# A nanobody against riboflavin synthase, side chain by side chain

A tyrosine sits on a helix near the C-terminal end of riboflavin synthase from Candidatus Sysuiplasma superficiale, among hydrophobic residues and lysines. The starting nanobody (VHH) is modelled against this surface.

Target sequence, possibly one domain of the enzyme: MFTGIVEGTATVRSVERRSGSIRLSVGFGKGRIASIGDSIALNGVCLTAVNCRPGMVSFDVVPETLRRTNLGELKKGDAVNFERSMKSSDLIGGHIVAGHIDGTGRIVSVGRDGGSVRMVISVPPEIGEMISDKGFVAVDGASLTPAEVSRSGFTIYLIPQTLERTVFKERRKGDLVNIEVDIFAKYVKKFVEGRLKGR

Starting nanobody: QVQLVESGGGLVQAGGSLRLSCAASGYTGRIVYMGWFRQAPGKEREGVAAMLPLFRVNLYADSVKGRFTISRDKGKNTVYLQMDSLKPEDTATYYCAADFLSGGHIDIDHWGQGTQVTVSS

Predicted starting complex, target first:
Amino acid sequence: MFTGIVEGTATVRSVERRSGSIRLSVGFGKGRIASIGDSIALNGVCLTAVNCRPGMVSFDVVPETLRRTNLGELKKGDAVNFERSMKSSDLIGGHIVAGHIDGTGRIVSVGRDGGSVRMVISVPPEIGEMISDKGFVAVDGASLTPAEVSRSGFTIYLIPQTLERTVFKERRKGDLVNIEVDIFAKYVKKFVEGRLKGR
Amino acid sequence: QVQLVESGGGLVQAGGSLRLSCAASGYTGRIVYMGWFRQAPGKEREGVAAMLPLFRVNLYADSVKGRFTISRDKGKNTVYLQMDSLKPEDTATYYCAADFLSGGHIDIDHWGQGTQVTVSS
Repeated sequence: MFTGIVEGTATVRSVERRSGSIRLSVGFGKGRIASIGDSIALNGVCLTAVNCRPGMVSFDVVPETLRRTNLGELKKGDAVNFERSMKSSDLIGGHIVAGHIDGTGRIVSVGRDGGSVRMVISVPPEIGEMISDKGFVAVDGASLTPAEVSRSGFTIYLIPQTLERTVFKERRKGDLVNIEVDIFAKYVKKFVEGRLKGR
Repeated sequence: QVQLVESGGGLVQAGGSLRLSCAASGYTGRIVYMGWFRQAPGKEREGVAAMLPLFRVNLYADSVKGRFTISRDKGKNTVYLQMDSLKPEDTATYYCAADFLSGGHIDIDHWGQGTQVTVSS
């Protein structure tokens, strides 16, 4: 489990192709380490560390994850958001983020608003209908409050601290972003839809 | 390999009680969602009661509120549905369903085989 409070960015060091999957190696800043078996979210995708060296962690990424997320577009030198998994005592800030991406959105507009950035993100309607301006959405693993919500998209406002700590300082119109809807809302919908006769 | 095993179904007279059990095994991590669905002949499957432990919330269908209670044991591997004041309309196959969070991955769509509840008038 994650909070959507991105710890920083990491750099893709290599992408090795294997029968439709990849071995993704990612470099972290100084003093950052993980152990084999640890969970780390990369752009909001929960992955398990399979090899660890000083400053570098490797992950195996299955074909479905590559097709459903922006991890399939990663190249050497690309930046990714990261967050290490919560401990049971760490449930603070943001919201509960599973690290299981519901789909991708596309940035359709980027603009400045003073020192902040306004971003409009388009999404498939089945994702948009699960997003509320009274809740949270995780975008590339960052917990954000959506605004101007519709079935086809939403707006986020990024303050300078968020820009500095995340890949959003580099995101452009046309870029693919990972979307995870609020897990509570998802399970309420799952329960309610089981009650509705048309299901 | 995850397994959900329901038990406690049977035949009961209207106004009676039954307690369903769902034992989960072969999973790792923690329960994100665990609950009960039912399907009567010729009807669509509907949610009955569900537990969302991370949010400390239980959900109930309006038709069972005040009559049914979802709970779990301290070991957290068995979930119960206490069904009181049963009505003929409660006759259905009852299914346990669960999603688990393991290593930051949600393992979804686990279902039991179902247990029959028949409430006679």

Every structure and every verdict on binding here comes from computation, and none has been measured. Numbering runs sequentially along each chain, with no antibody scheme. The tyrosine is the target's Y187, initially touched by the binder's V32, Y33, L52 and D99.

All changes are in the binder. Each mutant is built on the best design so far, the incumbent, and replaces it only by ranking higher.

## CDR3 and the target's H100

Q: In CDR3, L101 rests against the target's M1, and H105 only grazes the target's H100. What does L101E+H105V do?

A: It outperforms the starting design in silico and becomes the incumbent. The pose shifts: E101 lies against the target's H100, and V105 against the target's T65 and R68. The backbones of binder G103, G104 and I106 gain hydrogen bonds to target T65, I101 and R68, respectively, while binder V32 leaves Y187. A better-seated loop probably explains the gain, though neither change can be credited alone.

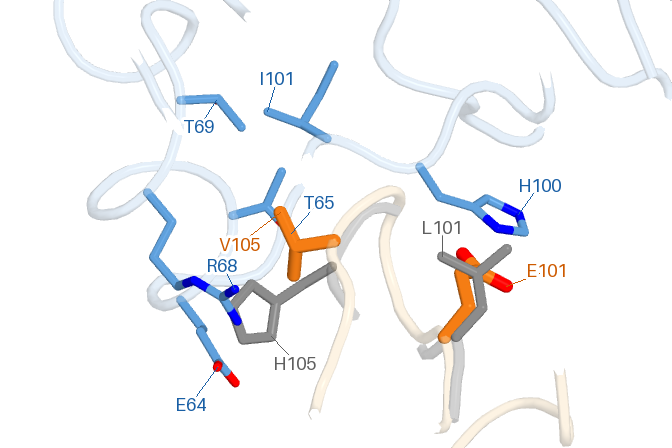
L101E+H105V near target T65, R68 and H100, with the old binder overlaid on the new pose; old side chains are gray, new ones orange and target residues blue. Here and below, any dashes link polar atoms that lie close in one sampled model; the discussion ignores those that don't recur across predictions.

## The aromatic face of the helix

Q: Y33 in CDR1 packs against the target's Y187. How does Y33T fare?

A: The mutant is far less likely to bind, by the model, which finds no reliable placement for it. There are thus no new contacts to interpret, but threonine is plausibly too short to replace a ring resting against another ring.

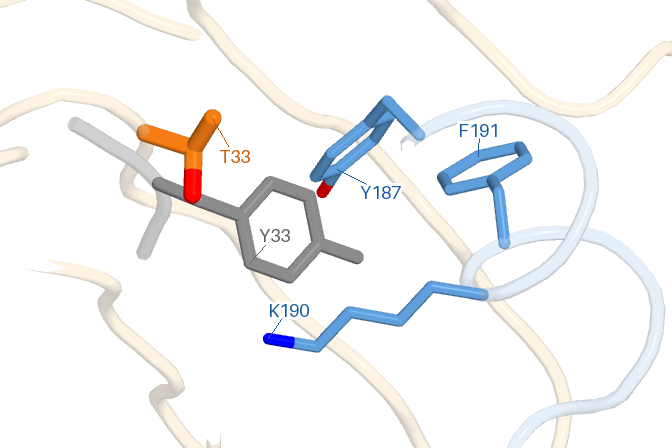
Y33T with target Y187, K190 and F191.

Q: F55 in CDR2 contacts the target's I96, I183 and F184, while G104 in CDR3 pairs its backbone with that of target I101. What follows from F55N+G104S?

A: It ranks lower than the incumbent. N55 retains only target F184, and S104 merely brushes target C46 and H100. CDR3 loses its hydrogen bonds to target T65, R68 and I101, although binder V32 gains target I183 and Y187. A polar amide may suit the greasy patch poorly, or the loop may need glycine's flexibility; this pair cannot separate the effects.

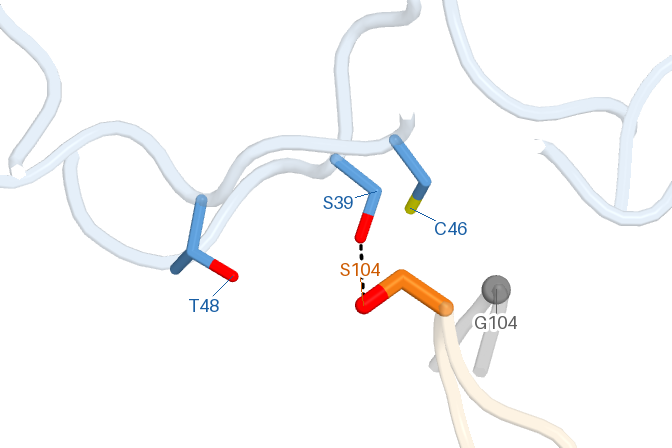
G104S near target S39, C46 and T48, with the old binder overlaid on the new pose.

Q: What if F55 gives up its ring at the target's I96, I183 and F184 through F55V alone?

A: The calculation rates it about level with the incumbent, which stays. V55 touches just target I96, and framework R45 picks up target G194. Apparently a small hydrophobic residue can serve here without covering the whole patch.

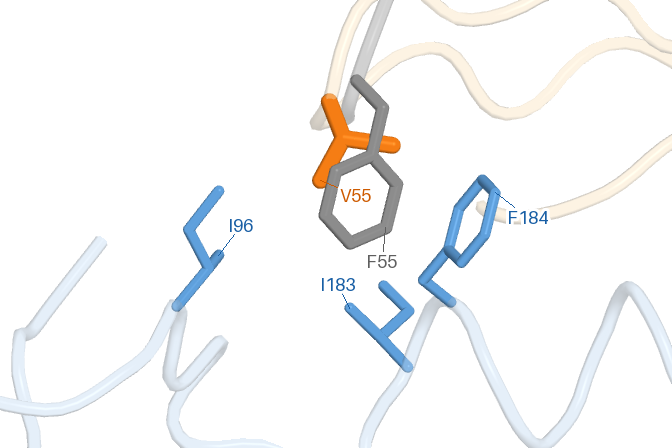
F55V with target I96, I183 and F184.

Q: F55W puts a larger ring where F55 meets the target's I96, I183 and F184. How does it compare?

A: It is strongly disfavored by the calculation, and no dependable pose emerges. The indole may be awkward to accommodate, but without a trustworthy structure that is conjecture.

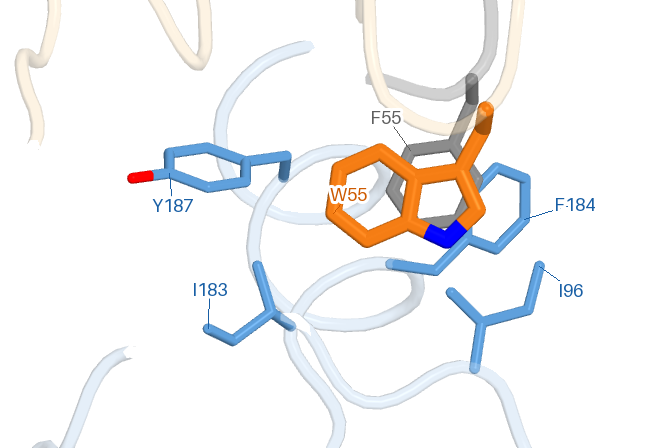
F55W with target I96, I183, F184 and Y187.

## CDR3 between the target's helices

Q: I106 lies against the target's H100 and hydrogen-bonds through its backbone to target R68. What comes of removing a carbon with I106V?

A: The result is a better predicted binder, and I106V is carried forward. V106 preserves those contacts and adds a backbone hydrogen bond with the main chain of target I101. The shorter side chain probably lets the loop settle closer to that strand.

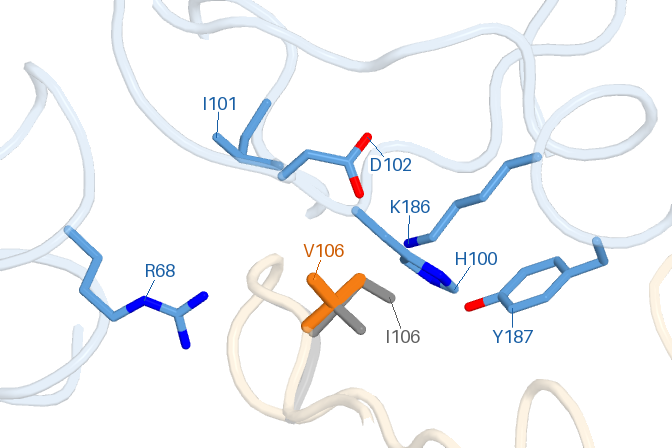
I106V with target R68, H100, I101 and D102.

Q: D99 in CDR3 packs against and hydrogen-bonds to the target's Y187, and forms a salt bridge with target K190. What is the effect of D99H?

A: It underperforms badly in silico. H99 maintains the Y187 interactions but loses the salt bridge. New contacts from binder V32, F37 and D109 to target Y187, L196 and K197, respectively, do not compensate. The negative charge is probably what matters, since histidine is mostly neutral.

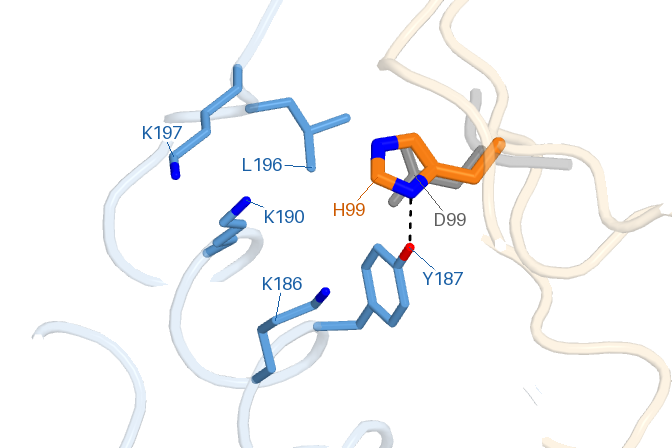
D99H with target K186, Y187 and K190.

Q: V106 touches the target's H100, with backbone hydrogen bonds to target R68 and I101. How is V106W judged?

A: It ranks far lower. W106 spreads over target A98, H100, D102 and I183 and hydrogen-bonds to D102 and the H100 backbone, but the bonds to R68 and I101 disappear. Bulk seems to displace the loop's backbone, consistent with valine beating isoleucine. A broader contact need not be a better one.

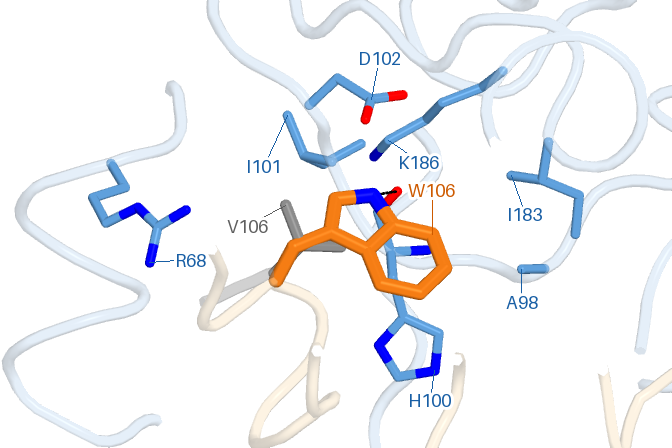
V106W with target R68, A98, H100, I101, D102 and I183.

Q: I108 in CDR3 only skims the target's K186 and K190. What does I108S bring?

A: The model finds this mutant more likely to bind, so it becomes the incumbent. S108 touches the same lysines just as lightly, leaving the gain unexplained by contacts. A small polar residue may simply suit these charged surroundings better than a poorly buried isoleucine.

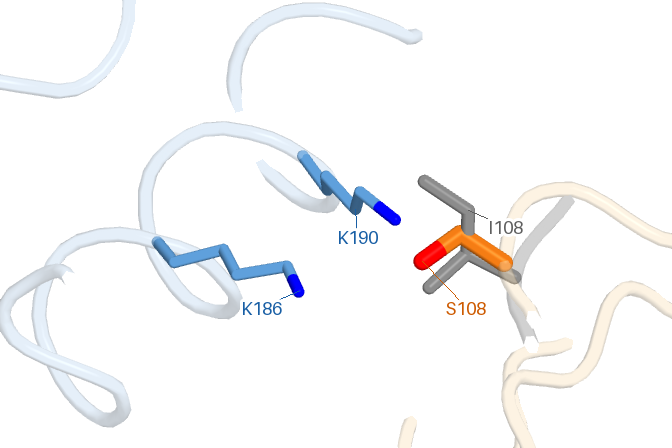
I108S with target K186 and K190.

Q: V105 sits against the target's T65 and R68. Where does V105Y rank?

A: Far below the incumbent. Y105 still meets target R68 but trades T65 for E64. A compact side chain likely nestles against this helix in a way that a long aromatic one cannot.

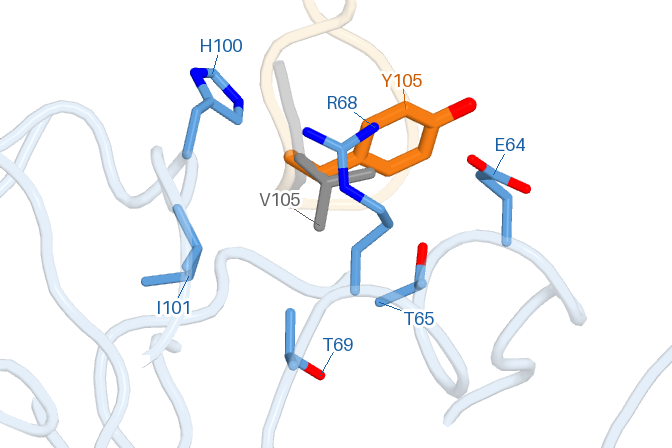
V105Y with target E64, T65 and R68.

Q: D109 in CDR3 forms a salt bridge with the target's K190. What happens with D109W?

A: It is a much poorer predicted binder. W109 lies against target Y187 and K190, and binder V32 also reaches Y187, but K190 loses its salt bridges to both position 109 and binder D99. As with D99H, the added contacts appear unable to replace charge pairing.

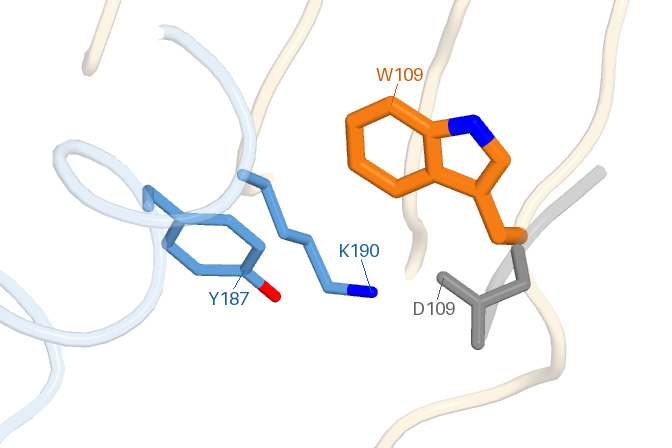
D109W with target Y187 and K190.

Q: S102 in CDR3 makes only glancing contact with the target's T65. What does S102I do?

A: Its ranking is essentially unchanged, and the incumbent keeps serine. Isoleucine touches T65 just as faintly, so the added hydrophobic surface presumably finds little to bury.

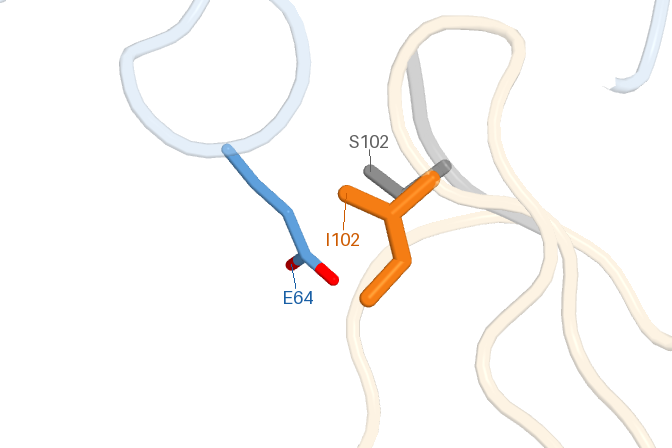
S102I with target E64.

Q: A50 in CDR2 packs against the target's F191, and the backbone of G103 in CDR3 hydrogen-bonds to target T65. How does A50T+G103P perform?

A: The calculation heavily disfavors it. T50 stays on F191, but the pose shifts and P103 moves to target C46, L47 and T48. Binder R30 and V32 gain contacts, while binder D99, E101 and G104 lose their links to target K190, H100 and I101, respectively. Proline is rigid and lacks a backbone NH, so it may reshape the loop, though A50T could also contribute.

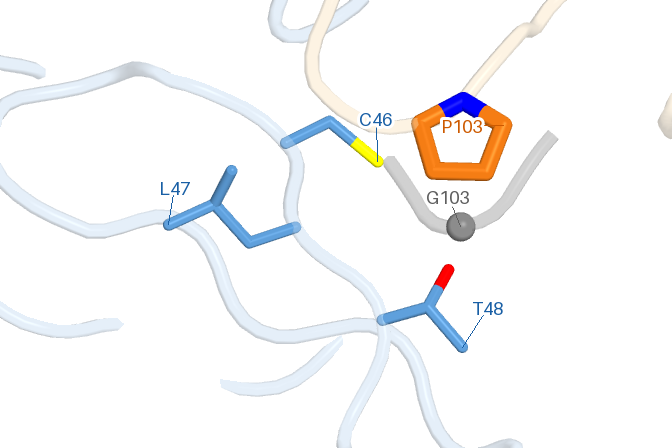
G103P near target C46, L47 and T48, with the old binder overlaid on the new pose.

## CDR1, CDR2 and their neighbors

Q: R30 in CDR1 hydrogen-bonds to the target's H100. What is the result of R30S?

A: It performs about equally in silico and is not adopted. S30 has no consistent contact with the target, suggesting that the arginine's hydrogen bond contributes little.

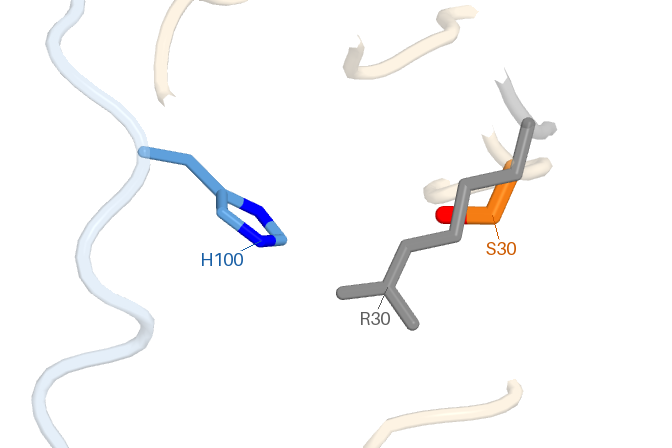
R30S with target H100.

Q: F55 covers the target's I96, I183 and F184, and V105 leans on target T65 and R68. What about F55L+V105Q?

A: By the model, binding becomes much less likely. L55 keeps phenylalanine's partners, whereas Q105 only brushes target V62, E64 and T65. Binder L52 leaves target F184, and binder G104 and V106 lose their backbone hydrogen bonds to target I101 and R68, respectively. Since F55V is tolerated and V105Y is not, glutamine is the likelier cause, although it is not tested alone.

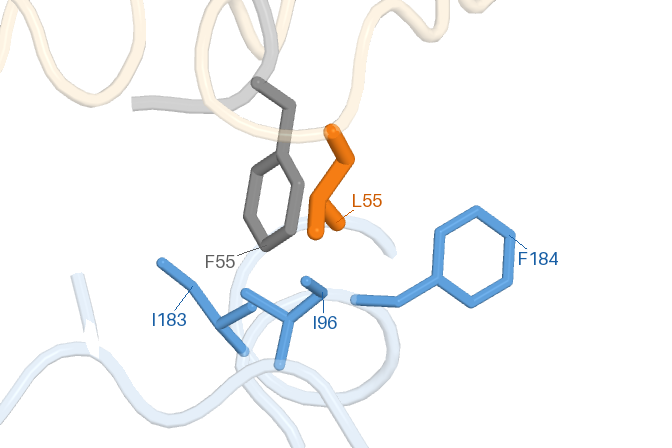
F55L with target I96, I183 and F184.

Q: Y33 rests on the target's Y187, and F55 on target I96, I183 and F184. How does Y33W+F55N compare?

A: It underperforms the incumbent by a wide margin. W33 still meets Y187, while N55 again holds only F184. Both mutants containing F55N rank lower, which fits a preference for a nonpolar residue, but each carries another change. The larger ring at 33 may also be costly.

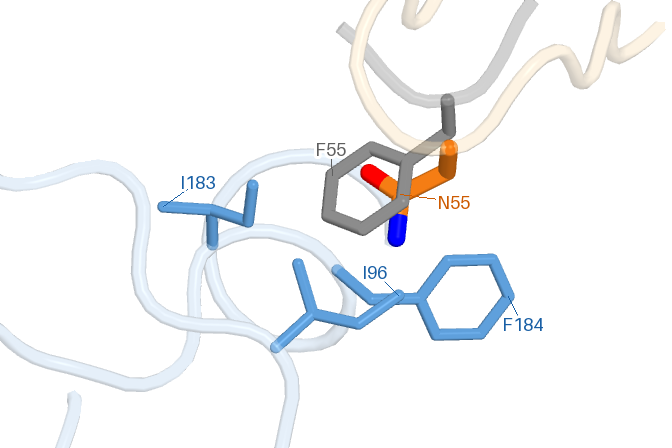
F55N with target I96, I183 and F184.

Q: A50 presents just a methyl group to the target's F191. What does the longer side chain of A50M do?

A: It makes a poorer predicted binder. M50 reaches target Y187 as well as F191, and binder V32, R45 and G47 gain contacts with target Y187, G194 and F191, respectively. These contacts do not explain the decline; crowding against the helix is one possibility.

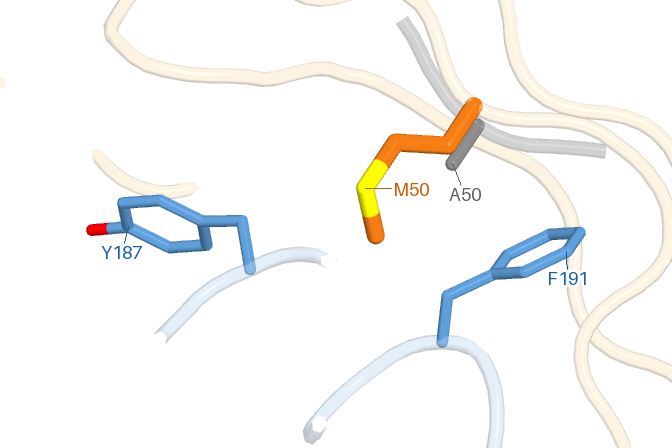
A50M with target Y187 and F191.

Q: F55 still contacts the target's I96, I183 and F184. How does F55W fare in an incumbent that now carries I106V+I108S?

A: It ranks lower, though less severely than before. This time a pose is obtained, with W55 on target I183 and F184 but away from I96. Tryptophan is disfavored in both backgrounds, suggesting that it fits this patch less well than phenylalanine.

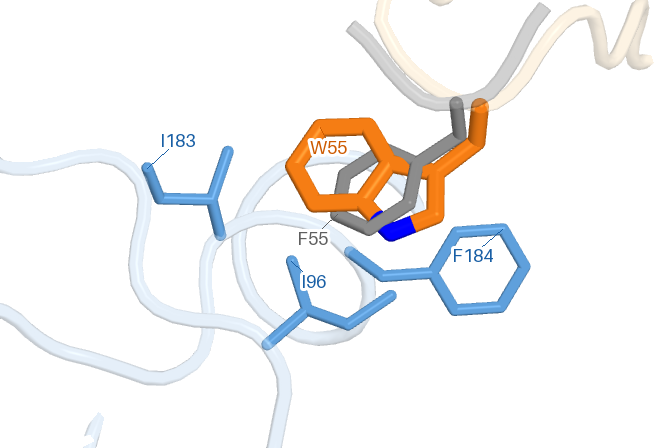
F55W with target I96, I183 and F184.

## The assembled interface

The best design overall carries L101E+H105V+I106V+I108S, all in CDR3. It far outperforms the starting nanobody in silico, and its interface is predicted with confidence.

Final sequence: QVQLVESGGGLVQAGGSLRLSCAASGYTGRIVYMGWFRQAPGKEREGVAAMLPLFRVNLYADSVKGRFTISRDKGKNTVYLQMDSLKPEDTATYYCAADFESGGVVDSDHWGQGTQVTVSS

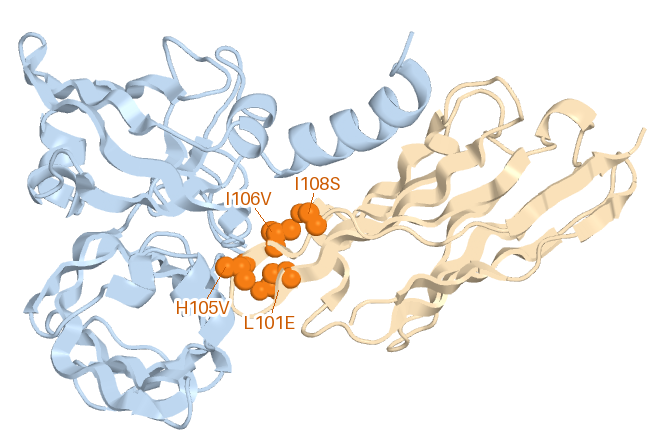
The whole final complex, with the target pale blue, the binder pale orange and side chains that differ from the start as orange spheres.

## What this target wants

Along the target's Y187 helix, the predictions favor hydrophobic cover paired with negative charge. Binder Y33 and L52 meet Y187, while F37, A50 and L59 meet target F191. Tyrosine is preferred to threonine at 33, and alanine to methionine at 50. Position 55 accepts phenylalanine or valine at the patch formed by target I96, I183 and F184. Binder D99 and D109 pair with target K190, and D99 also with K186. Nearby, serine is favored over isoleucine at 108.

Around the target's T65, R68, H100 and I101, the predictions favor a compact CDR3 that bonds through its backbone, with glycines at binder 103 and 104, valines at 105 and 106, and E101 alongside. Binder positions 30 and 102 tolerate the substitutions tried.

The calculations argue against removing either aspartate or placing large aromatics at binder 55, 105 or 106. Asparagine at 55, glutamine at 105 and replacement of the glycines are also suspect, though seen only in combinations. Extra contact is not favored when it costs the salt bridges or the loop's backbone hydrogen bonds.